Target, a plasmid stabilization protein from Verrucomicrobiota: MKLVFQREALEEYRDAAAHIAESSAQNSQLFIQRVEAAIAYVLQHPDSNIRGRHGTLRRKVHRQSHWLVYRRLPSDPETIEIIAIAHERRGEEYWEARFRPMEPPATPLK

Starting minibinder: SEAIEKVQKLLDEVQDMSDRFLRESEERRAENGPNPEAEERDRRILLALAKDPLKIAAILALLIAEEKKKQ

In silico complex, binder last:
């Protein structure tokens, strides 16, 4: 299994880890480790997690207030795309804007 | 700080290359249909581009927190 990230997922992960570290460097390190563990589990068990909208799945990050939202890429089902590392207080709708079906180009750019 | 800006720029550049490559790969598939050899090549390139973006983001988070601690 291979791994890619949407930019917004990396940005919110960075911001969450930095915010936690303002109060506790130890808690931020735990958050980082637990997100990595959740991703590792998804790579080993990509279909075993809670199914959501738009062909996505989600896994709770252990002992954190975050969900890992992902999908298997339609173009390469052996690749996992991380769509969000979402704080549970945010609704699920905010990352749905990040998920878009592939659209054919209206005009060639050449 | 300069260090934070440089690491953030590196993360942005890695993600820009990955996003462009993924978009171009999907556009080629939409225009030409599936090609197993091209898809395997594309997968290898995506892996190389995204090898450790999570680790770069974690390093950046720690740098940001350290900078705020000095303020």
């Amino acid at each position: 299994m291979k791994l890619v990230f949407q930019r917004e997922a990396l940005e919110e992960y960075r911001d969450a880890a930095a915010h936690i570290a303002e109060s506790s460097a130890q808690n931020s390190q735990l958050f980082i480790q637990r997100v990595e563990a959740a991703i590792a589990y998804v790579l080993q068990h990509p279909d075993s997690n809670i199914r959501g909208r738009h062909g996505t799945l989600r896994r709770k990050v252990h002992r954190q207030s975050h969900w890992l939202v992902y999908r298997r890429l339609p173009s390469d089902p052996e690749t996992i795309e991380i769509i969000a590392i979402a704080h549970e207080r945010r609704g699920e709708e905010y990352w749905e804007a990040r998920f878009r079906p592939m659209e054919p180009p209206a005009t060639p750019l050449k | 700080s300069e260090a934070i800006e440089k690491v953030q720029k590196l993360l942005d550049e890695v993600q820009d290359m990955s996003d462009r490559f993924l978009r171009e790969s999907e556009e080629r598939r939409a225009e030409n249909g599936p090609n197993p050899e091209a898809e395997e090549r594309d997968r290898r390139i995506l892996l190389a581009l995204a090898k450790d973006p999570l680790k770069i983001a974690a390093i950046l988070a720690l740098l940001i927190a350290e900078e705020k601690k000095k303020q």

All structures and binding effects here are computed, not measured.

## Design 1

Problem: In the binder, Asp12 (helix 1) forms a salt bridge with target Arg7, and Ala65 (helix 2) rests against target Ala21. Would you expect Asp12Tyr/Ala65Ser to loosen the binder's hold?

Solution: Yes, the predicted hold loosens, and the starting binder remains the reference. No reliable pose emerges, but losing the salt bridge or making a nonpolar contact polar could be responsible.

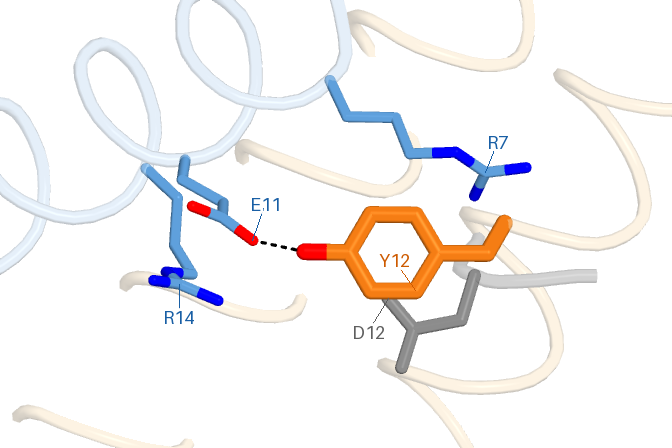
Asp12Tyr with target Arg7, Glu11 and Arg14 (old side chain gray, new orange, target blue). Dashes in these pictures mark polar contacts in a single prediction; only those that persist from model to model count as bonds in the text.

## Design 2

Problem: Binder Arg29 (helix 1) grazes target Ser75 and Asp76. Binder Arg43 (helix 2) pairs with that aspartate but lies against the target's like-charged Lys2. What happens to predicted binding with Arg29Met/Arg43Phe?

Solution: It stays about put, as does the reference. Met29 brushes target Ser75, and Phe43 finds no lasting partner. Losing an attraction and a repulsion together may even out.

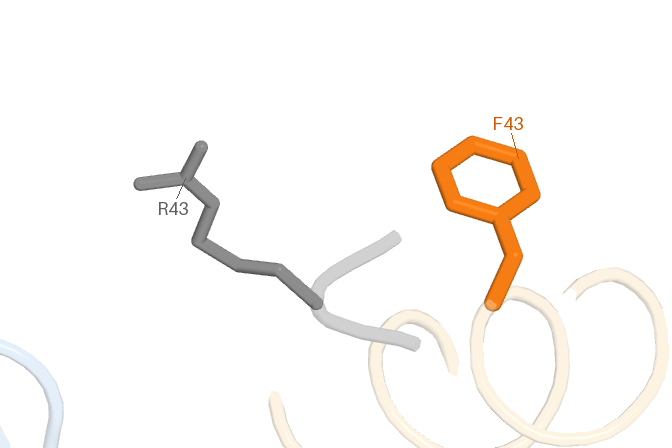
Arg43Phe, with no target residue near enough to draw.

## Design 3

Problem: Binder Ala30 (helix 1) and Leu47 (helix 2) only skim target Met102 and Lys2, respectively. Is Ala30Met/Leu47Gly predicted to bind more tightly or more loosely than the reference?

Solution: Neither; it does about as well and is set aside. Neither new residue keeps a contact, suggesting the old ones contribute little.

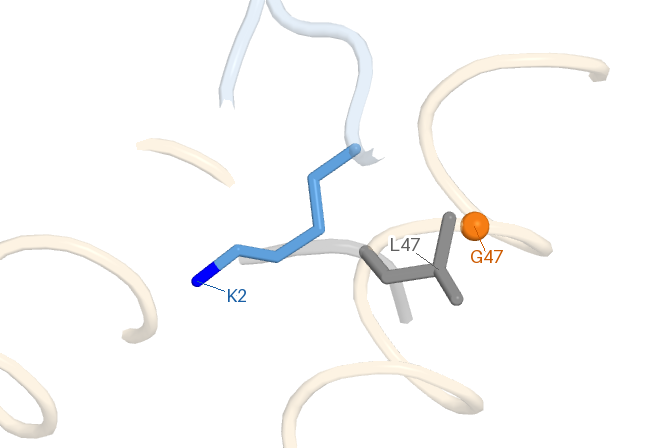
Leu47Gly beside target Lys2.

## Design 4

Problem: Binder Asp19 (helix 1) pairs with target Arg7, while binder Leu47 grazes target Lys2. Estimate whether Asp19Glu/Leu47Asn improves, impairs or maintains binding.

Solution: Predicted binding improves, making this the reference. Glu19 keeps the salt bridge, and Asn47 hydrogen-bonds to the backbone of target Met1 and Leu3. These bonds, which a leucine side chain cannot make, plausibly explain the gain, though neither substitution is tested alone.

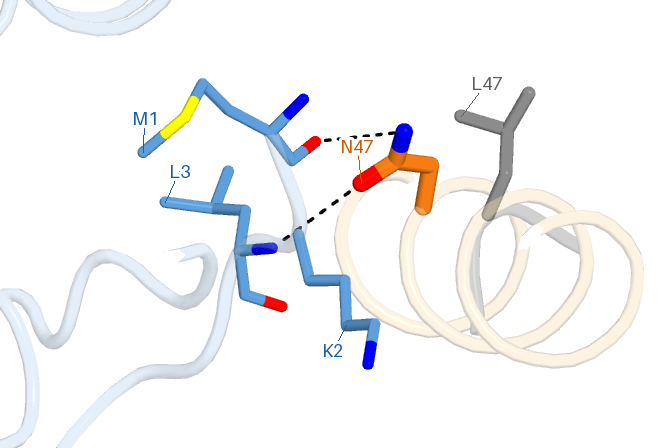
Leu47Asn with target Met1, Lys2 and Leu3.

## Design 5

Problem: On binder helix 2, Glu39 pairs with target Lys2 near target Asp76, and Lys68 lies along target Glu22 in a salt bridge. Would you expect Glu39Leu/Lys68Glu to loosen the hold?

Solution: Yes, the computed hold loosens greatly, with no dependable pose. The likely cause is removing two salt bridges while setting a negative charge against target Glu22.

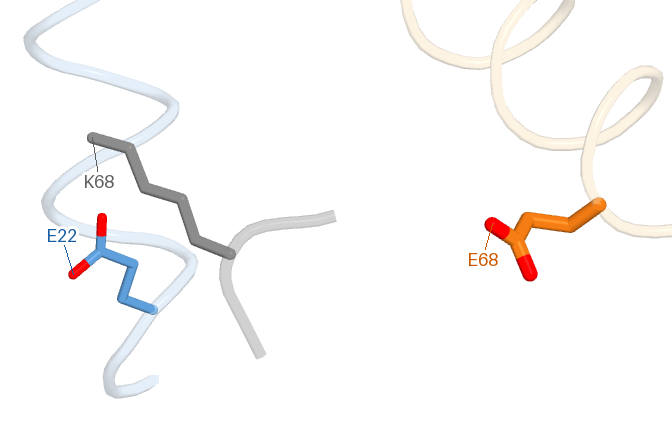
Lys68Glu, overlaid on the reference pose, with target Glu22.

## Design 6

Problem: On binder helix 1, Leu22 contacts target Val4, and Arg23 just reaches target Met102. What happens to binding in the Leu22Ala/Arg23Phe variant?

Solution: It is predicted to stay roughly level, so the reference stands. Both new residues touch target Met102, and Phe23 also meets target Glu103 and Pro104, perhaps offsetting the loss of leucine's bulk.

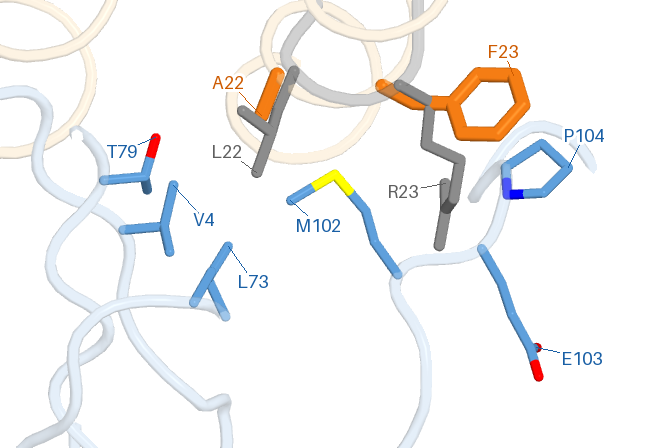
Leu22Ala/Arg23Phe with target Val4, Met102, Glu103 and Pro104.

## Design 7

Problem: On binder helix 2, Leu60 leans on target Arg14, and Ala65 on target Ala18 and Ala21. Should we expect Leu60Tyr/Ala65Ile to bind more tightly or more loosely than the reference?

Solution: More loosely, by prediction. Tyr60 meets target Arg14 and Ala18, and Ile65 meets target Ala21 and Ala25. However, binder Ala61 and Ile64 lose target Arg14, and Ala61 also loses target Ala18. The added bulk may lift these neighbours away.

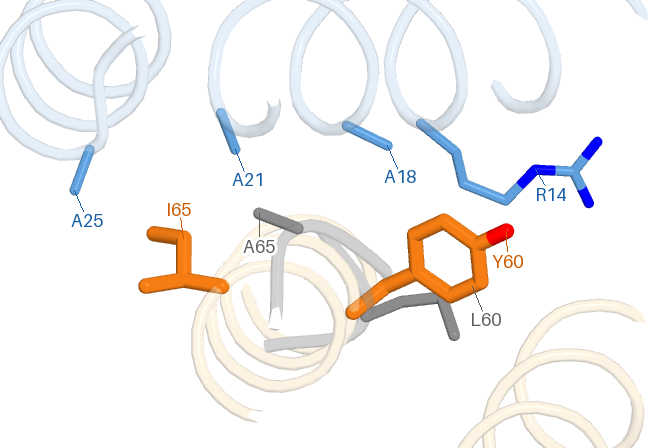
Leu60Tyr/Ala65Ile with target Arg14, Ala18, Ala21 and Ala25.

## Design 8

Problem: Binder Glu39 pairs with target Lys2, and binder Leu60 touches target Arg14. Estimate whether Glu39Arg/Leu60Arg improves, impairs or maintains binding.

Solution: It severely impairs predicted binding, and the binder cannot be placed reliably. Both arginines would face positive target residues, so repulsion is a reasonable inference.

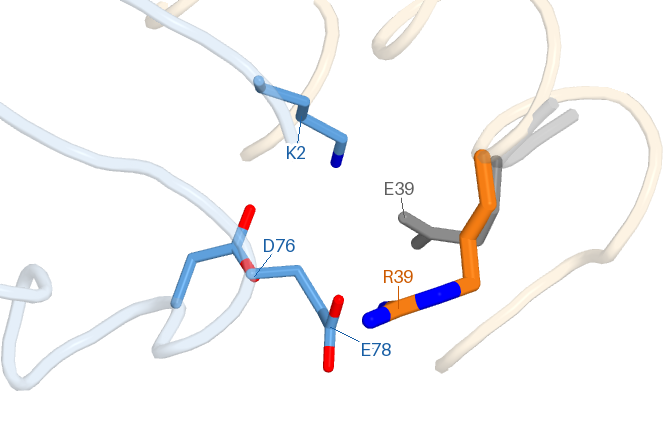
Glu39Arg, overlaid on the reference pose, with target Lys2, Asp76 and Glu78.

## Design 9

Problem: Binder Leu11 (helix 1) brushes target Leu10, and binder Ala61 (helix 2) nestles among target Arg14, Ala17 and Ala18. Would you expect Leu11Glu/Ala61Asn to loosen the hold?

Solution: Yes, the modelled hold is far looser and the pose uncertain. Asparagine may be too large and polar for alanine's niche, and glutamate may suit a leucine neighbour poorly.

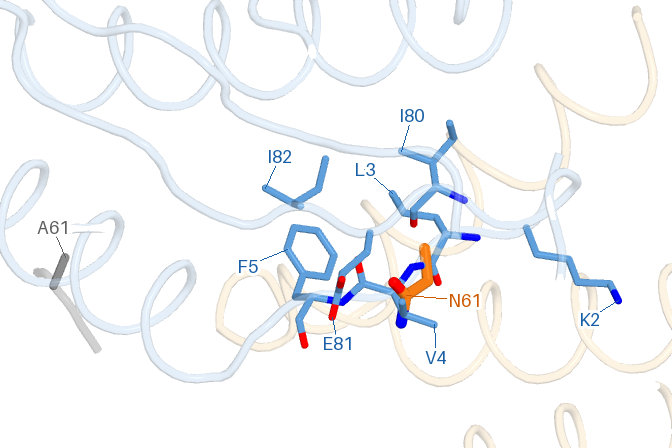
Ala61Asn, overlaid on the reference pose, with target Lys2 to Phe5 and Ile80 to Ile82.

## Design 10

Problem: On binder helix 1, Asp12 and Asp16 both form salt bridges with target Arg7. What happens to binding with Asp12Glu/Asp16Trp?

Solution: It is predicted to go down. Glu12 sits near the target's like-charged Glu11, and Trp16 lies against target Pro104 and Pro105. Binder Leu22 gains target Thr79, while binder Glu26 presses on target Asp76, another acid. The extra packing apparently cannot replace two salt bridges.

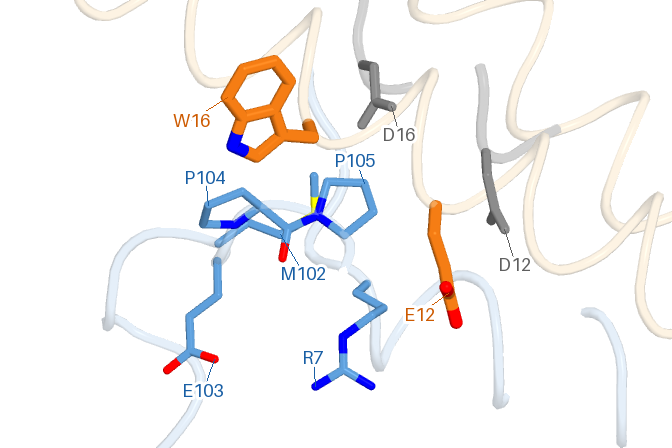
Asp12Glu/Asp16Trp with target Arg7 and Met102 to Pro105.

## Design 11

Problem: On binder helix 2, Asp42 skims target Lys2, and Ala61 fits against target Arg14, Ala17 and Ala18. Is Asp42Trp/Ala61Ile expected to bind more tightly or more loosely than the reference?

Solution: Far more loosely in the prediction, which offers no trustworthy pose. Branched isoleucine probably crowds the target helix, although the tryptophan may share the blame.

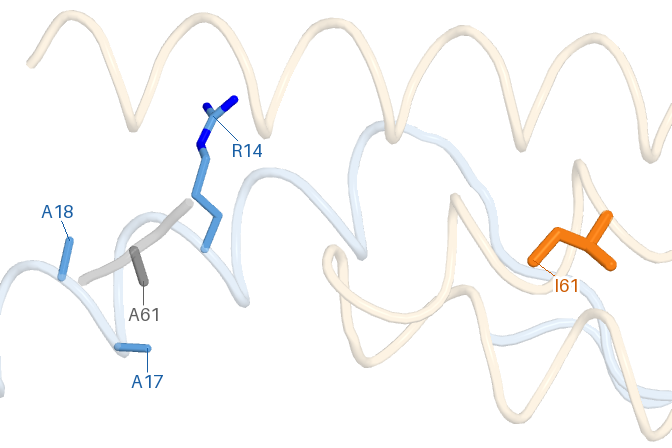
Ala61Ile, overlaid on the reference pose, with target Arg14, Ala17 and Ala18.

## Design 12

Problem: Binder Leu22 touches target Val4, and binder Arg43 now lies against target Met1 and Lys2. Estimate whether Leu22Phe/Arg43Glu improves, impairs or maintains binding.

Solution: Computed binding improves, and this becomes the reference. Phe22 spans target Val4, Leu73, Thr79 and Met102. Glu43 keeps arginine's contacts and hydrogen-bonds to the backbone of target Met1. Broader packing and a better charge match near target Lys2 may both help, even though binder Glu26 approaches the target's acidic Asp76.

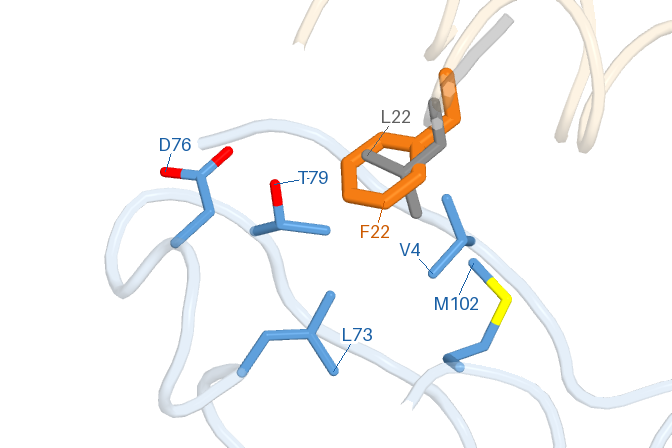
Leu22Phe with target Val4, Leu73, Asp76, Thr79 and Met102.

## Design 13

Problem: Binder Gln15 (helix 1) hydrogen-bonds to the backbone of target Phe5 and touches target Arg7 and Leu10. Binder Leu54 (helix 2) sits among target Phe5, Tyr13 and Ile39. Would you expect Gln15Glu/Leu54Tyr to loosen the hold?

Solution: Yes, the predicted hold loosens sharply, leaving no credible pose. Glutamate cannot donate a hydrogen bond as glutamine can, and tyrosine may overfill the hydrophobic site; either could matter.

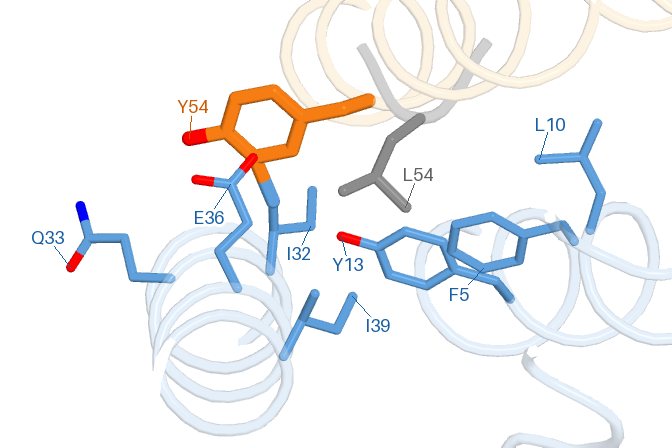
Leu54Tyr with target residues including Phe5, Tyr13 and Ile39.

## Design 14

Problem: On binder helix 1, Phe22 covers target Val4, Leu73, Thr79 and Met102, and Glu26 lies near target Asp76. What happens to binding with Phe22Met/Glu26Gln?

Solution: It is predicted to fall steeply. Met22 retains only target Met102, and Gln26 has no stable contact. Lost ring packing seems to outweigh the removal of two repulsions, one at position 26 and one between binder Arg29 and target Lys2.

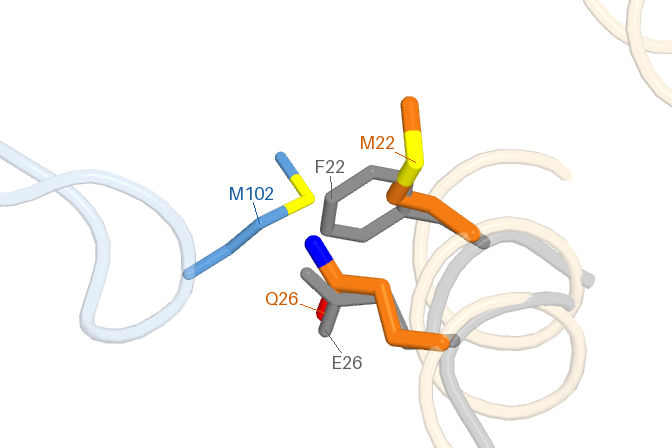
Phe22Met/Glu26Gln with target Met102.

## Design 15

Problem: Binder Phe22 occupies the patch around target Leu73, and binder Ala61 abuts target Arg14, Ala17 and Ala18. Would you predict tighter or looser binding than the reference for Phe22Ile/Ala61Tyr?

Solution: Much looser binding is predicted, without a settled pose. Isoleucine probably covers less of the patch, while tyrosine would need far more room than alanine.

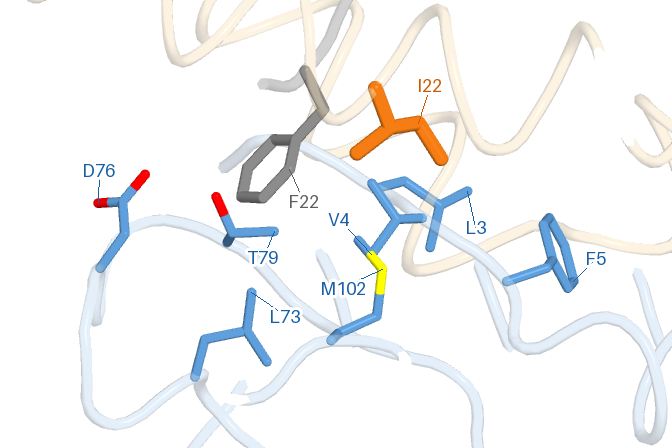
Phe22Ile, overlaid on the reference pose, with target Val4, Leu73, Thr79 and Met102.

## Design 16

Problem: Binder Phe22 rests on the same patch, and binder Leu46 (helix 2) on target Lys2. Estimate whether Phe22Tyr/Leu46Asp improves, impairs or maintains binding.

Solution: It impairs predicted binding. Tyr22 trades target Leu73 for Lys2 and hydrogen-bonds to target Asp76. Asp46 still touches target Lys2 and bonds to the backbone of target Leu3, while binder Ser25 bonds to that lysine. These hydrogen bonds may not repay the cost of stripping water from polar groups.

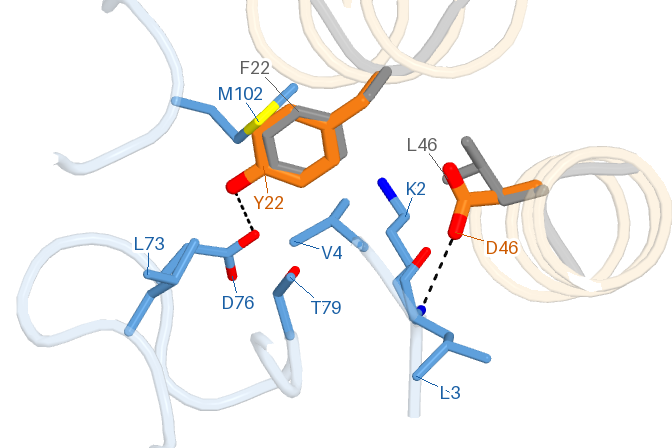
Phe22Tyr/Leu46Asp with target residues including Lys2, Leu3, Leu73 and Asp76.

## Design 17

Problem: On binder helix 2, Pro53 contacts target Leu10, and Leu60 contacts target Arg14. Would you expect Pro53Ala/Leu60Gln to loosen the hold?

Solution: No, the predicted hold tightens greatly, making this the reference. Both contacts persist, and Gln60 adds a hydrogen bond to target Arg14, though binder Phe22 loses target Val4. The neutral amide may suit arginine, and alanine may let the helix settle better; their shares cannot be separated.

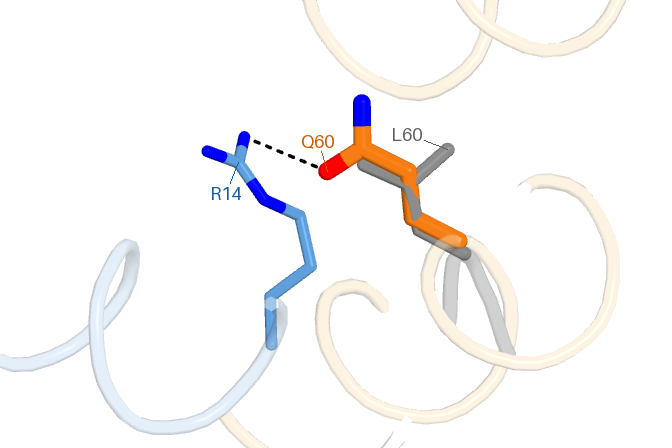
Leu60Gln with target Arg14.

## What the target wants

The best design carries Asp19Glu/Leu22Phe/Arg43Glu/Leu47Asn/Pro53Ala/Leu60Gln and is predicted to bind far better than the start, with a confidently modelled interface.

Its sequence: SEAIEKVQKLLDEVQDMSERFFRESEERRAENGPNPEAEERDERILNALAKDALKIAAIQALLIAEEKKKQ

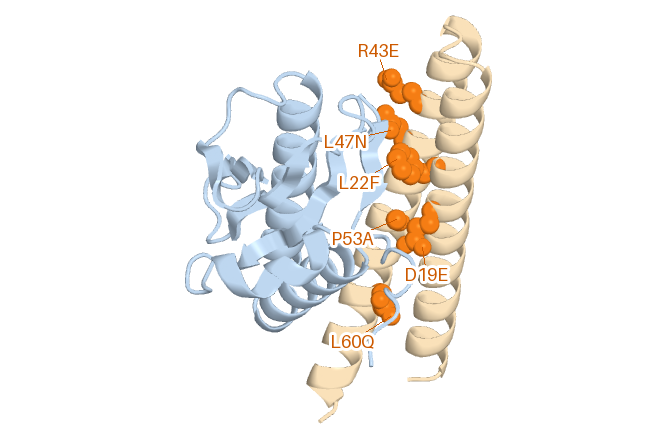
The final complex, with the target pale blue, the binder pale orange and substituted side chains as orange spheres.

On binder helix 1, the predictions favor acids at 12, 16 and 19 around target Arg7, glutamine at 15 for the backbone of target Phe5, and phenylalanine at 22 against target Leu73 and Thr79.

On binder helix 2, they favor Glu39, Glu43 and Asn47 along the target's first three residues, Ala53 and Leu54 on its hydrophobic surface, a neutral amide at 60 beside target Arg14, alanines at 61 and 65 against the target helix, and lysine at 68 opposite target Glu22.

Because substitutions come in pairs, these individual preferences are inferences. With that caution, the predictions argue against bulk at binder positions 61 and 65, tyrosine at 54 or 60, replacing Phe22, breaking the salt bridges to target Arg7, and reversing the binder's charges at 39 and 68.